Mutational analysis of a minibinder against a PTS system IIA component

The target is the mannose/fructose/sorbose family PTS system IIA component from Bacillota.

Target sequence: MTGLIICGHGDFAAGMYSSLKLLNGECEHLVCISFQEGTSFEDLCDTVNKEVERFIDGNVIILTDLPGGSPFKAAAMATFQYDYARAVTGTNFPLLLDLVLSRDYAEDVDQLLDQSIDNAREALMKMSLEQ

Starting binder sequence: MSEAERLRRAAFKGVRVVSREVTRLGRENPGTIARYPEVRRQFEELRAAVERLAREALDPDRSSEAIIEQAADRLEEVFELLVEIRRAASQ

Computed backbone of the complex, before any changes:
């Protein structure tokens, strides 16, 4: 079982989940963590680690919004502390959706994440509309 | 395992991860690093900072929590430099 944690600035996680819920319905084993103005870095790290620990019997992927900043650093620190945790940054909605749809068929979390990242990068394209 | 032992192992893992990523950055981008002085300077500073952190992680008087956070800081710098490398290589 592979859990998902979305961790980003402001309403990044809530917004991503809102779109996901509209398309896929409620998702099990998916947690949203918000880094809001006034949240200490220590409190963010504690929250991330607490949620990561819920997935000790499987794997967890932490999806962060941007390279750099507190969500990125908290996710990286979690991967140093928990061998079953993975992290990704620069998350777009296609990445989240692909992981939700694919995670139950994967036996290797690293192969799952690599493939889903490739798919997500290909989904970001300029729409070339002529005529 | 105690919290102190867990944090010490995490500190070592953090240093190992960022050391591997700095090595990969250099191995995969040797031309861009060699060609662009500012990229080269940043890479050398980052590599030196990671080497210092690795030595500090072996010091029993150093806080494991501090090493873990500093490893995450260096990893952030790896990603920032990769962006700069890609921009330079596209020119």
């Amino acid at each position: 079982m592979t859990g998902l944690i979305i961790c980003g600035h402001g309403d990044f996680a809530a917004g991503m989940y809102s779109s996901l819920k509209l398309l896929n319905g409620e998702c099990e084993h998916l947690v949203c963590i918000s880094f809001q103005e006034g949240t200490s870095f220590e409190d963010l790290c504690d929250t991330v680690n607490k949620e990561v620990e819920r997935f000790i019997d499987g794997n967890v992927i932490i999806l962060t919004d941007l390279p750099g900043g507190s969500p990125f650093k908290a996710a990286a620190m979690a991967t140093f502390q928990y061998d079953y945790a993975r992290a990704v940054t620069g998350t777009n909605f296609p990445l989240l959706l692909d992981l939700v749809l694919s995670r139950d068929y994967a036996e290797d979390v690293d192969q799952l994440l690599d493939q889903s990242i490739d798919n997500a990068r290909e989904a970001l394209m300029k729409m070339s509309l002529e005529q | 395992m105690s919290e102190a032992e867990r944090l010490r192992r995490a500190a070592f893992k953090g240093v190992r991860v960022v050391s591997r990523e700095v090595t990969r950055l250099g191995r995969e981008n040797p031309g861009t690093i060699a060609r662009y002085p500012e990229v080269r300077r940043q890479f050398e500073e980052l590599r030196a900072a990671v080497e210092r952190l690795a030595r500090e992680a072996l010091d029993p008087d150093r806080s494991s929590e501090a090493i873990i956070e500093q490893a995450a800081d260096r990893l952030e710098e790896v990603f920032e430099l990769l962006v700069e490398i890609r921009r330079a290589a596209s020119q």

All structures and binding outcomes described here are computed predictions, not experimental measurements.

(1) The first mutant combines A10E and G14S in binder helix 1, where Ala10 rests against target Phe80 and Gln81, and Gly14 grazes Phe80. Predicted binding after these mutations deteriorates sharply, so the starting design remains the current lead. No reliable complex emerges, possibly because larger, polar side chains fit poorly beside the aromatic ring.

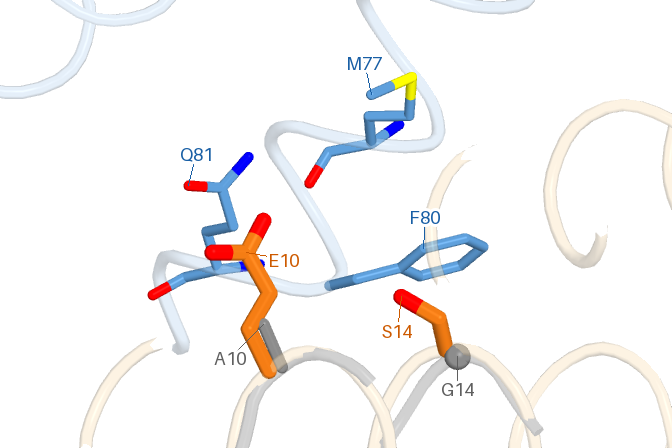
A10E and G14S overlaid on the earlier pose near target Met77, Phe80 and Gln81, with old side chains gray, new ones orange and target residues blue. Each close-up shows one of several predicted models, with close polar atoms joined by dashes; the text counts only contacts that most of the models share.

(2) This mutant carries K13R, G14A and E76Q. Binder Lys13 hydrogen-bonds to the target's Thr79 backbone, forms a salt bridge with Asp83 and lies against Phe80, which binder Gly14 grazes. Binder Glu76 contacts target Gly68, Phe72 and Lys73 and hydrogen-bonds to the Gly69 backbone. With the current lead as the baseline, the set lowers predicted affinity and is dropped. Arg13 contacts Phe80 and bonds to its backbone but leaves Thr79 and Asp83. Ala14 meets Phe80 while binder Ala10 loses it, and Gln76 keeps only Gly68 and Phe72. The lost polar links may outweigh the gains.

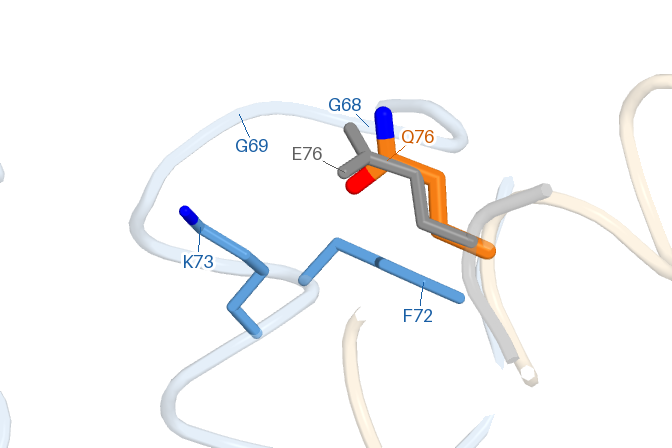
E76Q with target Gly68, Gly69, Phe72 and Lys73.

(3) E76A and F79Y alter binder helix 3, where Glu76 contacts target Gly68, Gly69, Phe72 and Lys73, and Phe79 lies against target Pro67 and Phe72. Carrying both, the binder is predicted to bind far better and becomes the current lead. Ala76 keeps the packing without the Gly69 hydrogen bond, Tyr79 contacts Phe72, and binder Leu75 now reaches that ring too. Removing a charge that is costly to bury plausibly helps, although the two mutations are not separated.

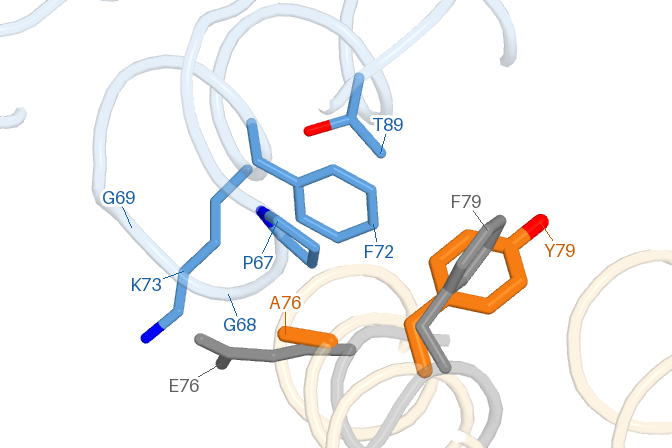
E76A and F79Y with target Pro67, Gly68, Gly69, Phe72 and Lys73.

(4) A71G, D73N and L75H change binder Ala71, which contacts target Phe80, Asp73, which pairs with target Lys73, and Leu75, which contacts target Phe72. In this binder, they greatly reduce predicted binding and are discarded. Gly71 scarcely reaches Phe80, Asn73 replaces the salt bridge with a hydrogen bond, and His75 stays against Phe72. Poorer hydrophobic packing, the lost charge pair and a helix loosened by glycine could all contribute.

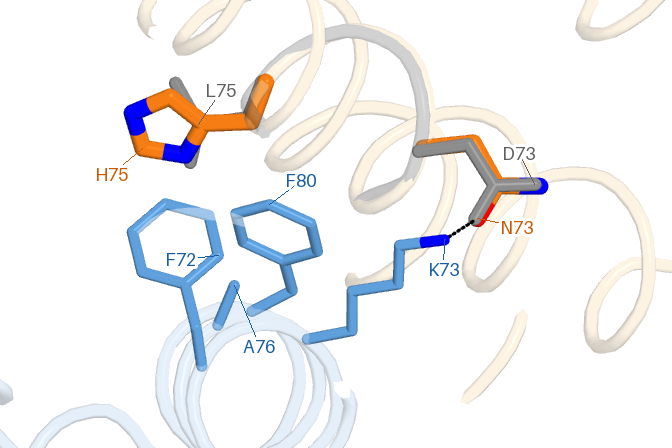
L75H and D73N with target Phe72, Lys73, Ala76 and Phe80.

(5) A10I and I68L replace binder Ala10, against target Phe80 and Gln81, and Ile68, against target Met77. With these swapped in, the binder ends up much weaker in the prediction, and the lead stands. Ile10 keeps its partners, and binder Leu68 and Leu75 gain Phe80. However, binder Lys13, Glu69 and Ala72 lose target Thr79, Met77 and Lys73, respectively, suggesting that crowding around Phe80 shifts the helices.

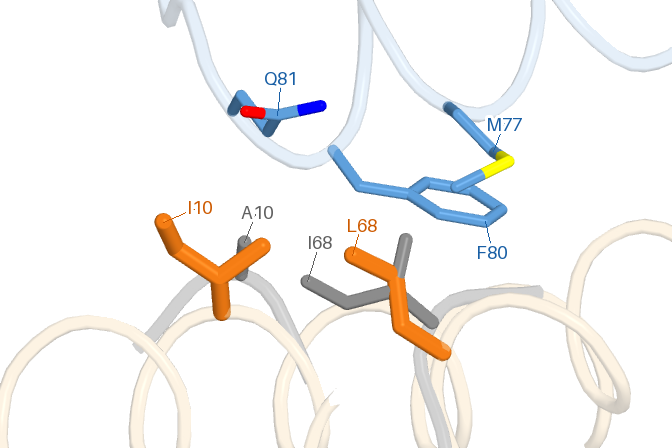
I68L and A10I with target Met77, Phe80 and Gln81.

(6) T23D, P30G and L58K affect residues of binder helices 1 and 2 with no stable target contact. Predicted binding after these mutations improves, and all three enter the current lead. The new residues also stay clear of the target, so contacts do not explain the gain.

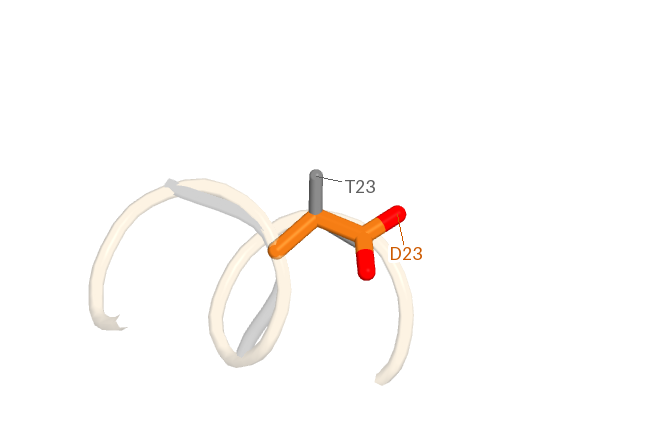
T23D, with no target residue close enough to draw.

(7) E51A, R62V and S64N fall in binder helix 2, a loop and helix 3, all off the interface. With the current lead as the baseline, they leave predicted affinity level and are not retained. None of the replacements engages the target.

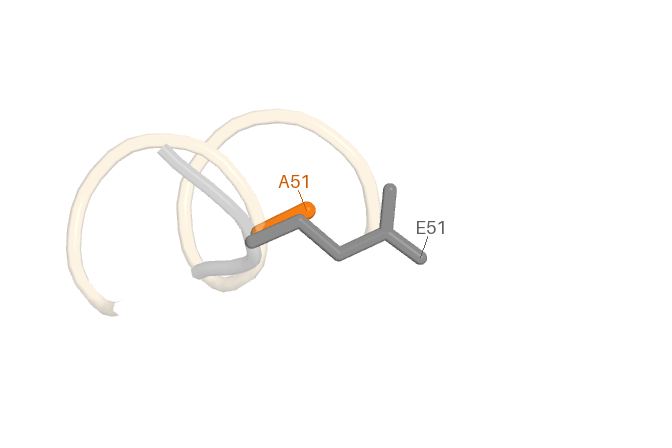
E51A, with no target residue nearby.

(8) E51A is next paired with V78T in binder helix 3; neither original residue steadily touches the target. Carrying these, the binder is predicted to bind like the current lead, which is kept. Ala51 and Thr78 likewise form no lasting contacts.

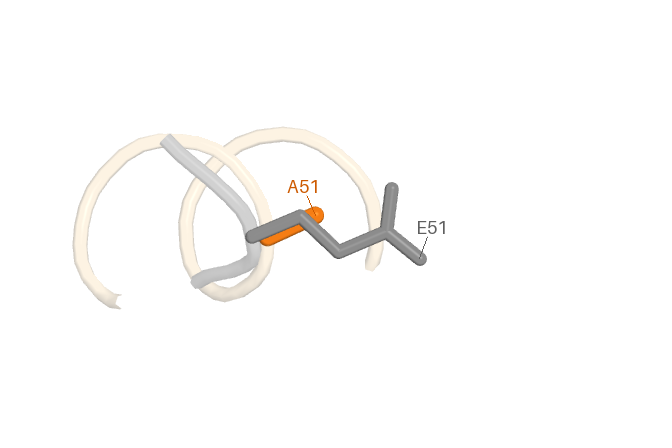
E51A, with no target residue in range.

(9) G14L and A76S change binder Gly14, at the edge of target Phe80, and Ala76, against target Gly68, Phe72 and Lys73. In this binder, the pair severely reduces predicted binding and is dropped. The mutant cannot be placed reliably on the target. Leucine may crowd Phe80, and the serine hydroxyl may be costly to bury.

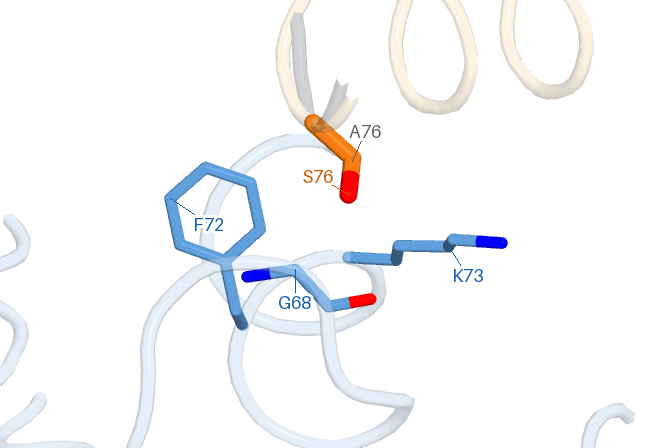
A76S overlaid on the earlier pose, with target Gly68, Phe72 and Lys73.

(10) V39L and Q42R replace residues of binder helix 2 that lack steady target contacts. With these swapped in, the binder ends up with predicted binding like that of the current lead, which stays. Neither new side chain engages the target.

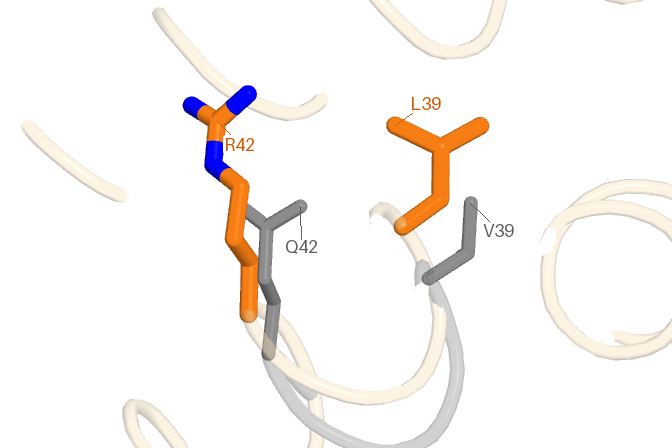
V39L and Q42R, with no target residue nearby.

(11) This mutant combines K13N, G14M and E80S. Binder Lys13 engages target Thr79, Phe80 and Asp83, while binder Gly14 and Glu80 only brush target Phe80 and Gly68, respectively. Predicted binding deteriorates greatly, and the set is rejected. No dependable pose results; losing the lysine's links and adding bulk at position 14 are plausible causes.

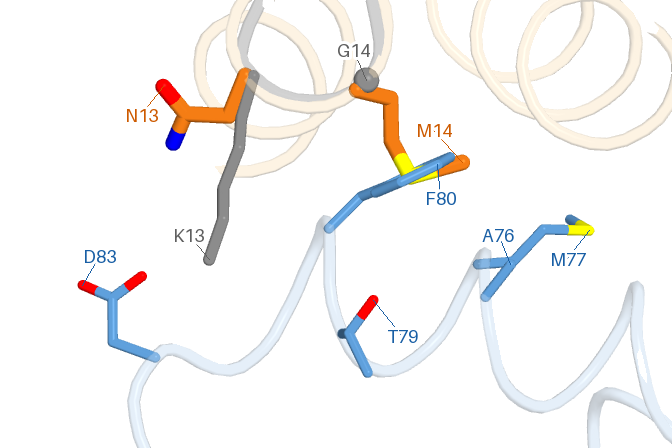
K13N and G14M overlaid on the earlier pose, with target residues including Thr79, Phe80 and Asp83.

(12) A10M, A71L and D73Y enlarge binder Ala10 (against target Phe80 and Gln81), Ala71 (against target Phe80) and Asp73 (paired with target Lys73). Relative to the current lead, they lower predicted affinity steeply and are not kept. Met10 adds target Met77, Leu71 retains Phe80, and Tyr73 touches Lys73 without a salt bridge. Binder Glu69 loses target Phe41 and binder Ala72 loses Lys73, as though the added bulk props the surfaces apart.

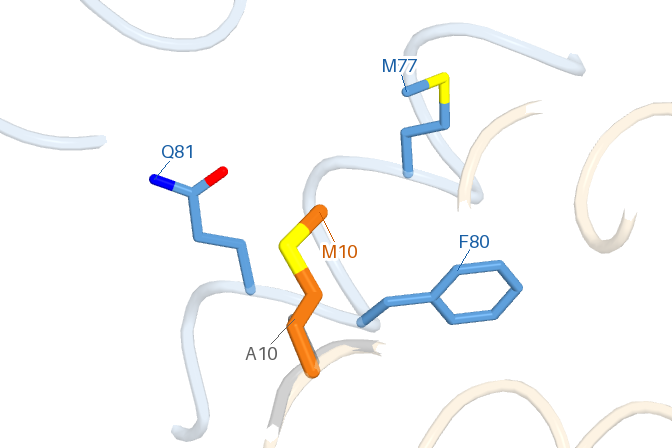
A10M with target Met77, Phe80 and Gln81.

(13) K13N and I68L change binder Lys13, which engages target Thr79, Phe80 and Asp83, and Ile68, which contacts target Met77. Carrying both, the binder is predicted to bind worse than the current lead, which stands. Asn13 only hydrogen-bonds to the Phe80 backbone, while Leu68 spreads over target Met77, Phe80 and Gln81. The wider packing apparently cannot replace the lysine's reach and charge.

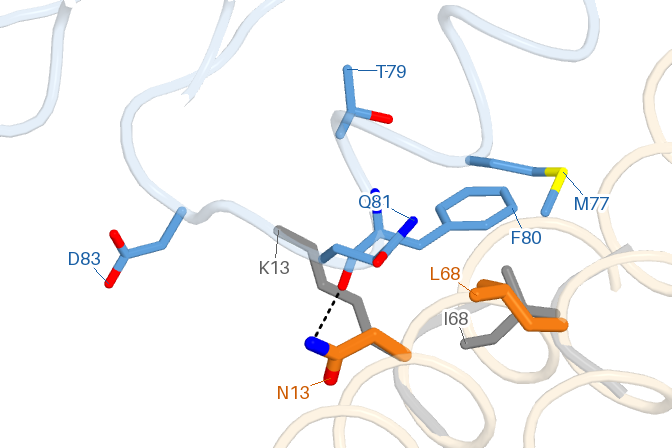
I68L and K13N with target Met77, Thr79, Phe80, Gln81 and Asp83.

(14) K13S and G14P alter adjacent binder residues beside target Phe80, of which Lys13 also links to target Thr79 and Asp83. In this binder, they strongly reduce predicted binding and are discarded. The binding pose is uncertain. Serine is probably too short to reach Asp83, and proline, lacking a backbone amide hydrogen, may distort helix 1.

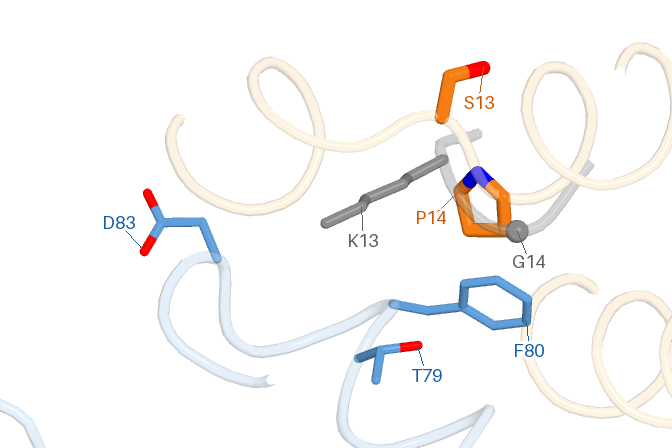
K13S and G14P overlaid on the earlier pose, with target Thr79, Phe80 and Asp83.

(15) F43Y and A76E change binder Phe43, off the interface, and Ala76, against target Gly68, Phe72 and Lys73. With these swapped in, the binder ends up weaker in the prediction, so neither is retained. Tyr43 makes no steady contact. Glu76 keeps the packing, regains the hydrogen bond to target Gly69 and adds a salt bridge with Lys73, while binder Arg6 loses target Gln81. Together with mutant 3, this suggests that burying glutamate costs more than its bonds repay, though F43Y may contribute.

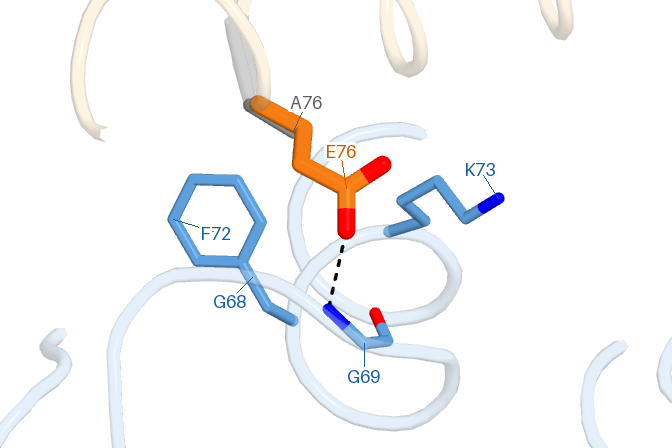
A76E with target Gly68, Gly69, Phe72 and Lys73.

(16) R6N, A72Q and E80Q replace binder Arg6 (hydrogen-bonded to target Gln81), Ala72 (against target Lys73 and Met77) and Glu80 (brushing target Gly68). Predicted binding deteriorates sharply, leaving the lead unchanged. Asn6 disengages, Gln72 trades Met77 for target Phe41, and binder Glu69 loses both. Gln80 bonds to the target's Pro67 backbone and binder Arg9 pairs with target Asp83, apparently without compensating. Gln72 may displace Glu69.

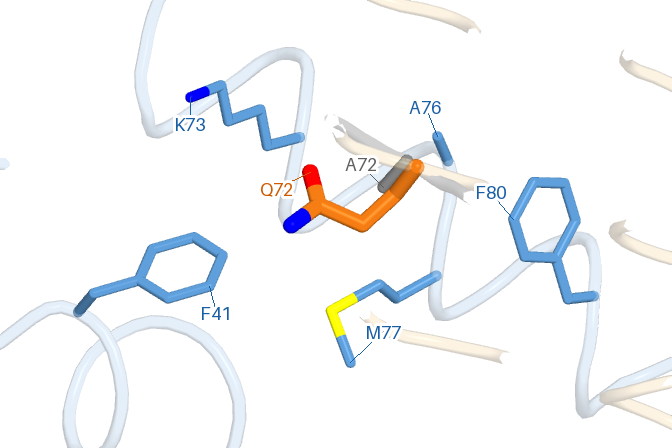
A72Q with target Phe41, Lys73, Ala76, Met77 and Phe80.

(17) This mutant carries R6K, L7F and I68T. Binder Arg6 hydrogen-bonds to target Gln81, Leu7 grazes it, and Ile68 contacts target Met77. With the current lead as the baseline, the set lowers predicted affinity and is dropped. Lys6 and Phe7 make no stable contact, while Thr68 touches target Met77 and Phe80. The lost hydrogen bond and a polar group on a hydrophobic patch are likely costs.

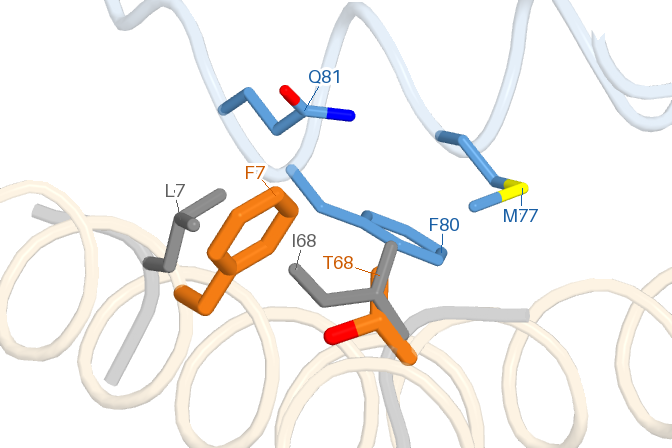
I68T and L7F with target Met77, Phe80 and Gln81.

(18) S64N and Q70L alter residues of binder helix 3 without steady target contacts. Carrying them, the binder is predicted to bind like the current lead, which is kept. Neither new residue engages the target, and binder Ala76 loses target Lys73 at no evident cost.

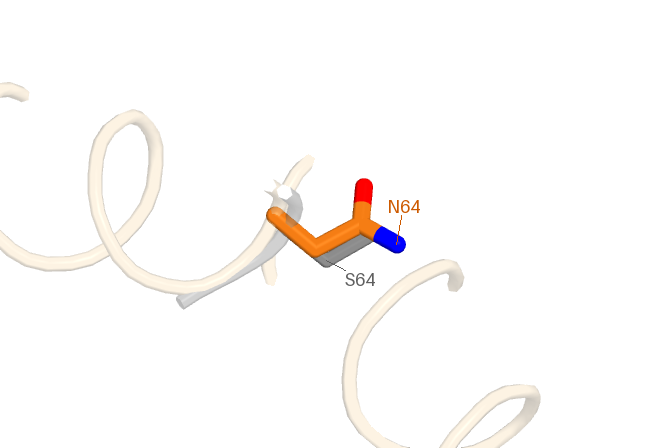
S64N, with no target residue nearby.

(19) A54S in binder helix 2 accompanies Q70L, both at positions off the interface. In this binder, the pair does not appreciably alter predicted binding and is not adopted. Both remain out of contact. Binder Arg6 loses its hydrogen bond to target Gln81, suggesting that this bond alone matters little.

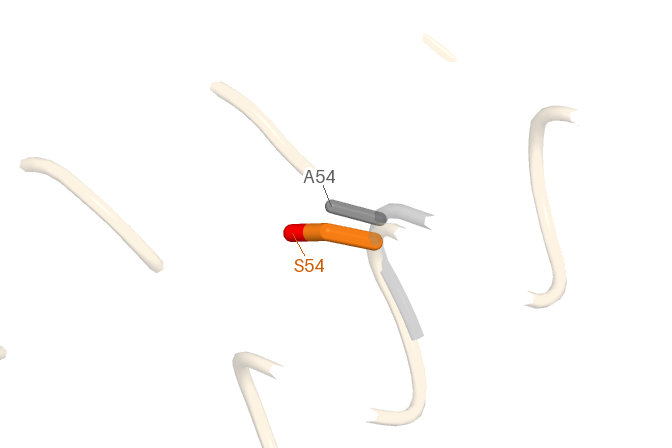
A54S, with no target residue in range.

The best design overall is mutant 6, which carries T23D, P30G, L58K, E76A and F79Y. It has a confidently modelled interface and is predicted to bind far better than the starting design.

Final binder sequence: MSEAERLRRAAFKGVRVVSREVDRLGRENGGTIARYPEVRRQFEELRAAVERLAREAKDPDRSSEAIIEQAADRLAEVYELLVEIRRAASQ

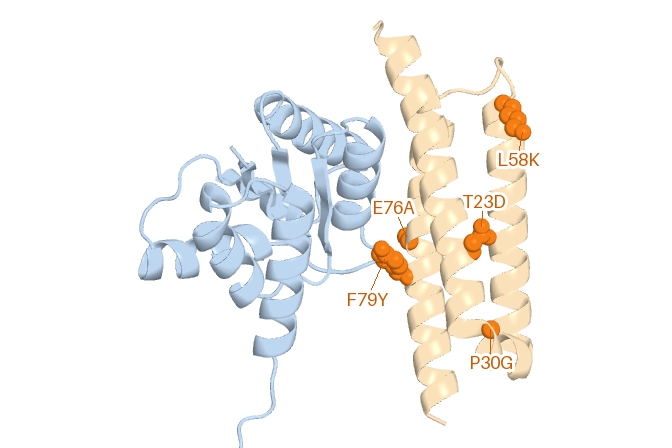
The final complex, with the target pale blue, the binder pale orange and side chains that differ from the start as orange spheres.

The predictions favor a binder whose helices 1 and 3 fit closely over target Phe72, Met77 and Phe80. That fit appears to need small binder residues: Ala10, Gly14, Ala71, Ala72 and Ala76. Around them, binder Val17 covers target Phe80, Ile68 covers target Met77, and Glu69 lies against target Phe41 and Met77. Hydrophobic Leu75 and aromatic Tyr79 of the binder meet target Phe72, with Tyr79 also touching target Pro67 in the final model. The favored charge pairs are binder Lys13 with target Asp83 and binder Asp73 with target Lys73, whereas the hydrogen bond from binder Arg6 seems dispensable.

The predictions disfavor added bulk at the small positions, polar residues at binder positions 75 and 76, glycine at 71, proline at 14, and replacement of Lys13, Ile68 or Asp73. Extra contacts alone do not signal better predicted binding, while changes confined to positions off the interface are mostly neutral and in one case helpful. Because every mutant combines mutations, these preferences for individual positions remain inferences.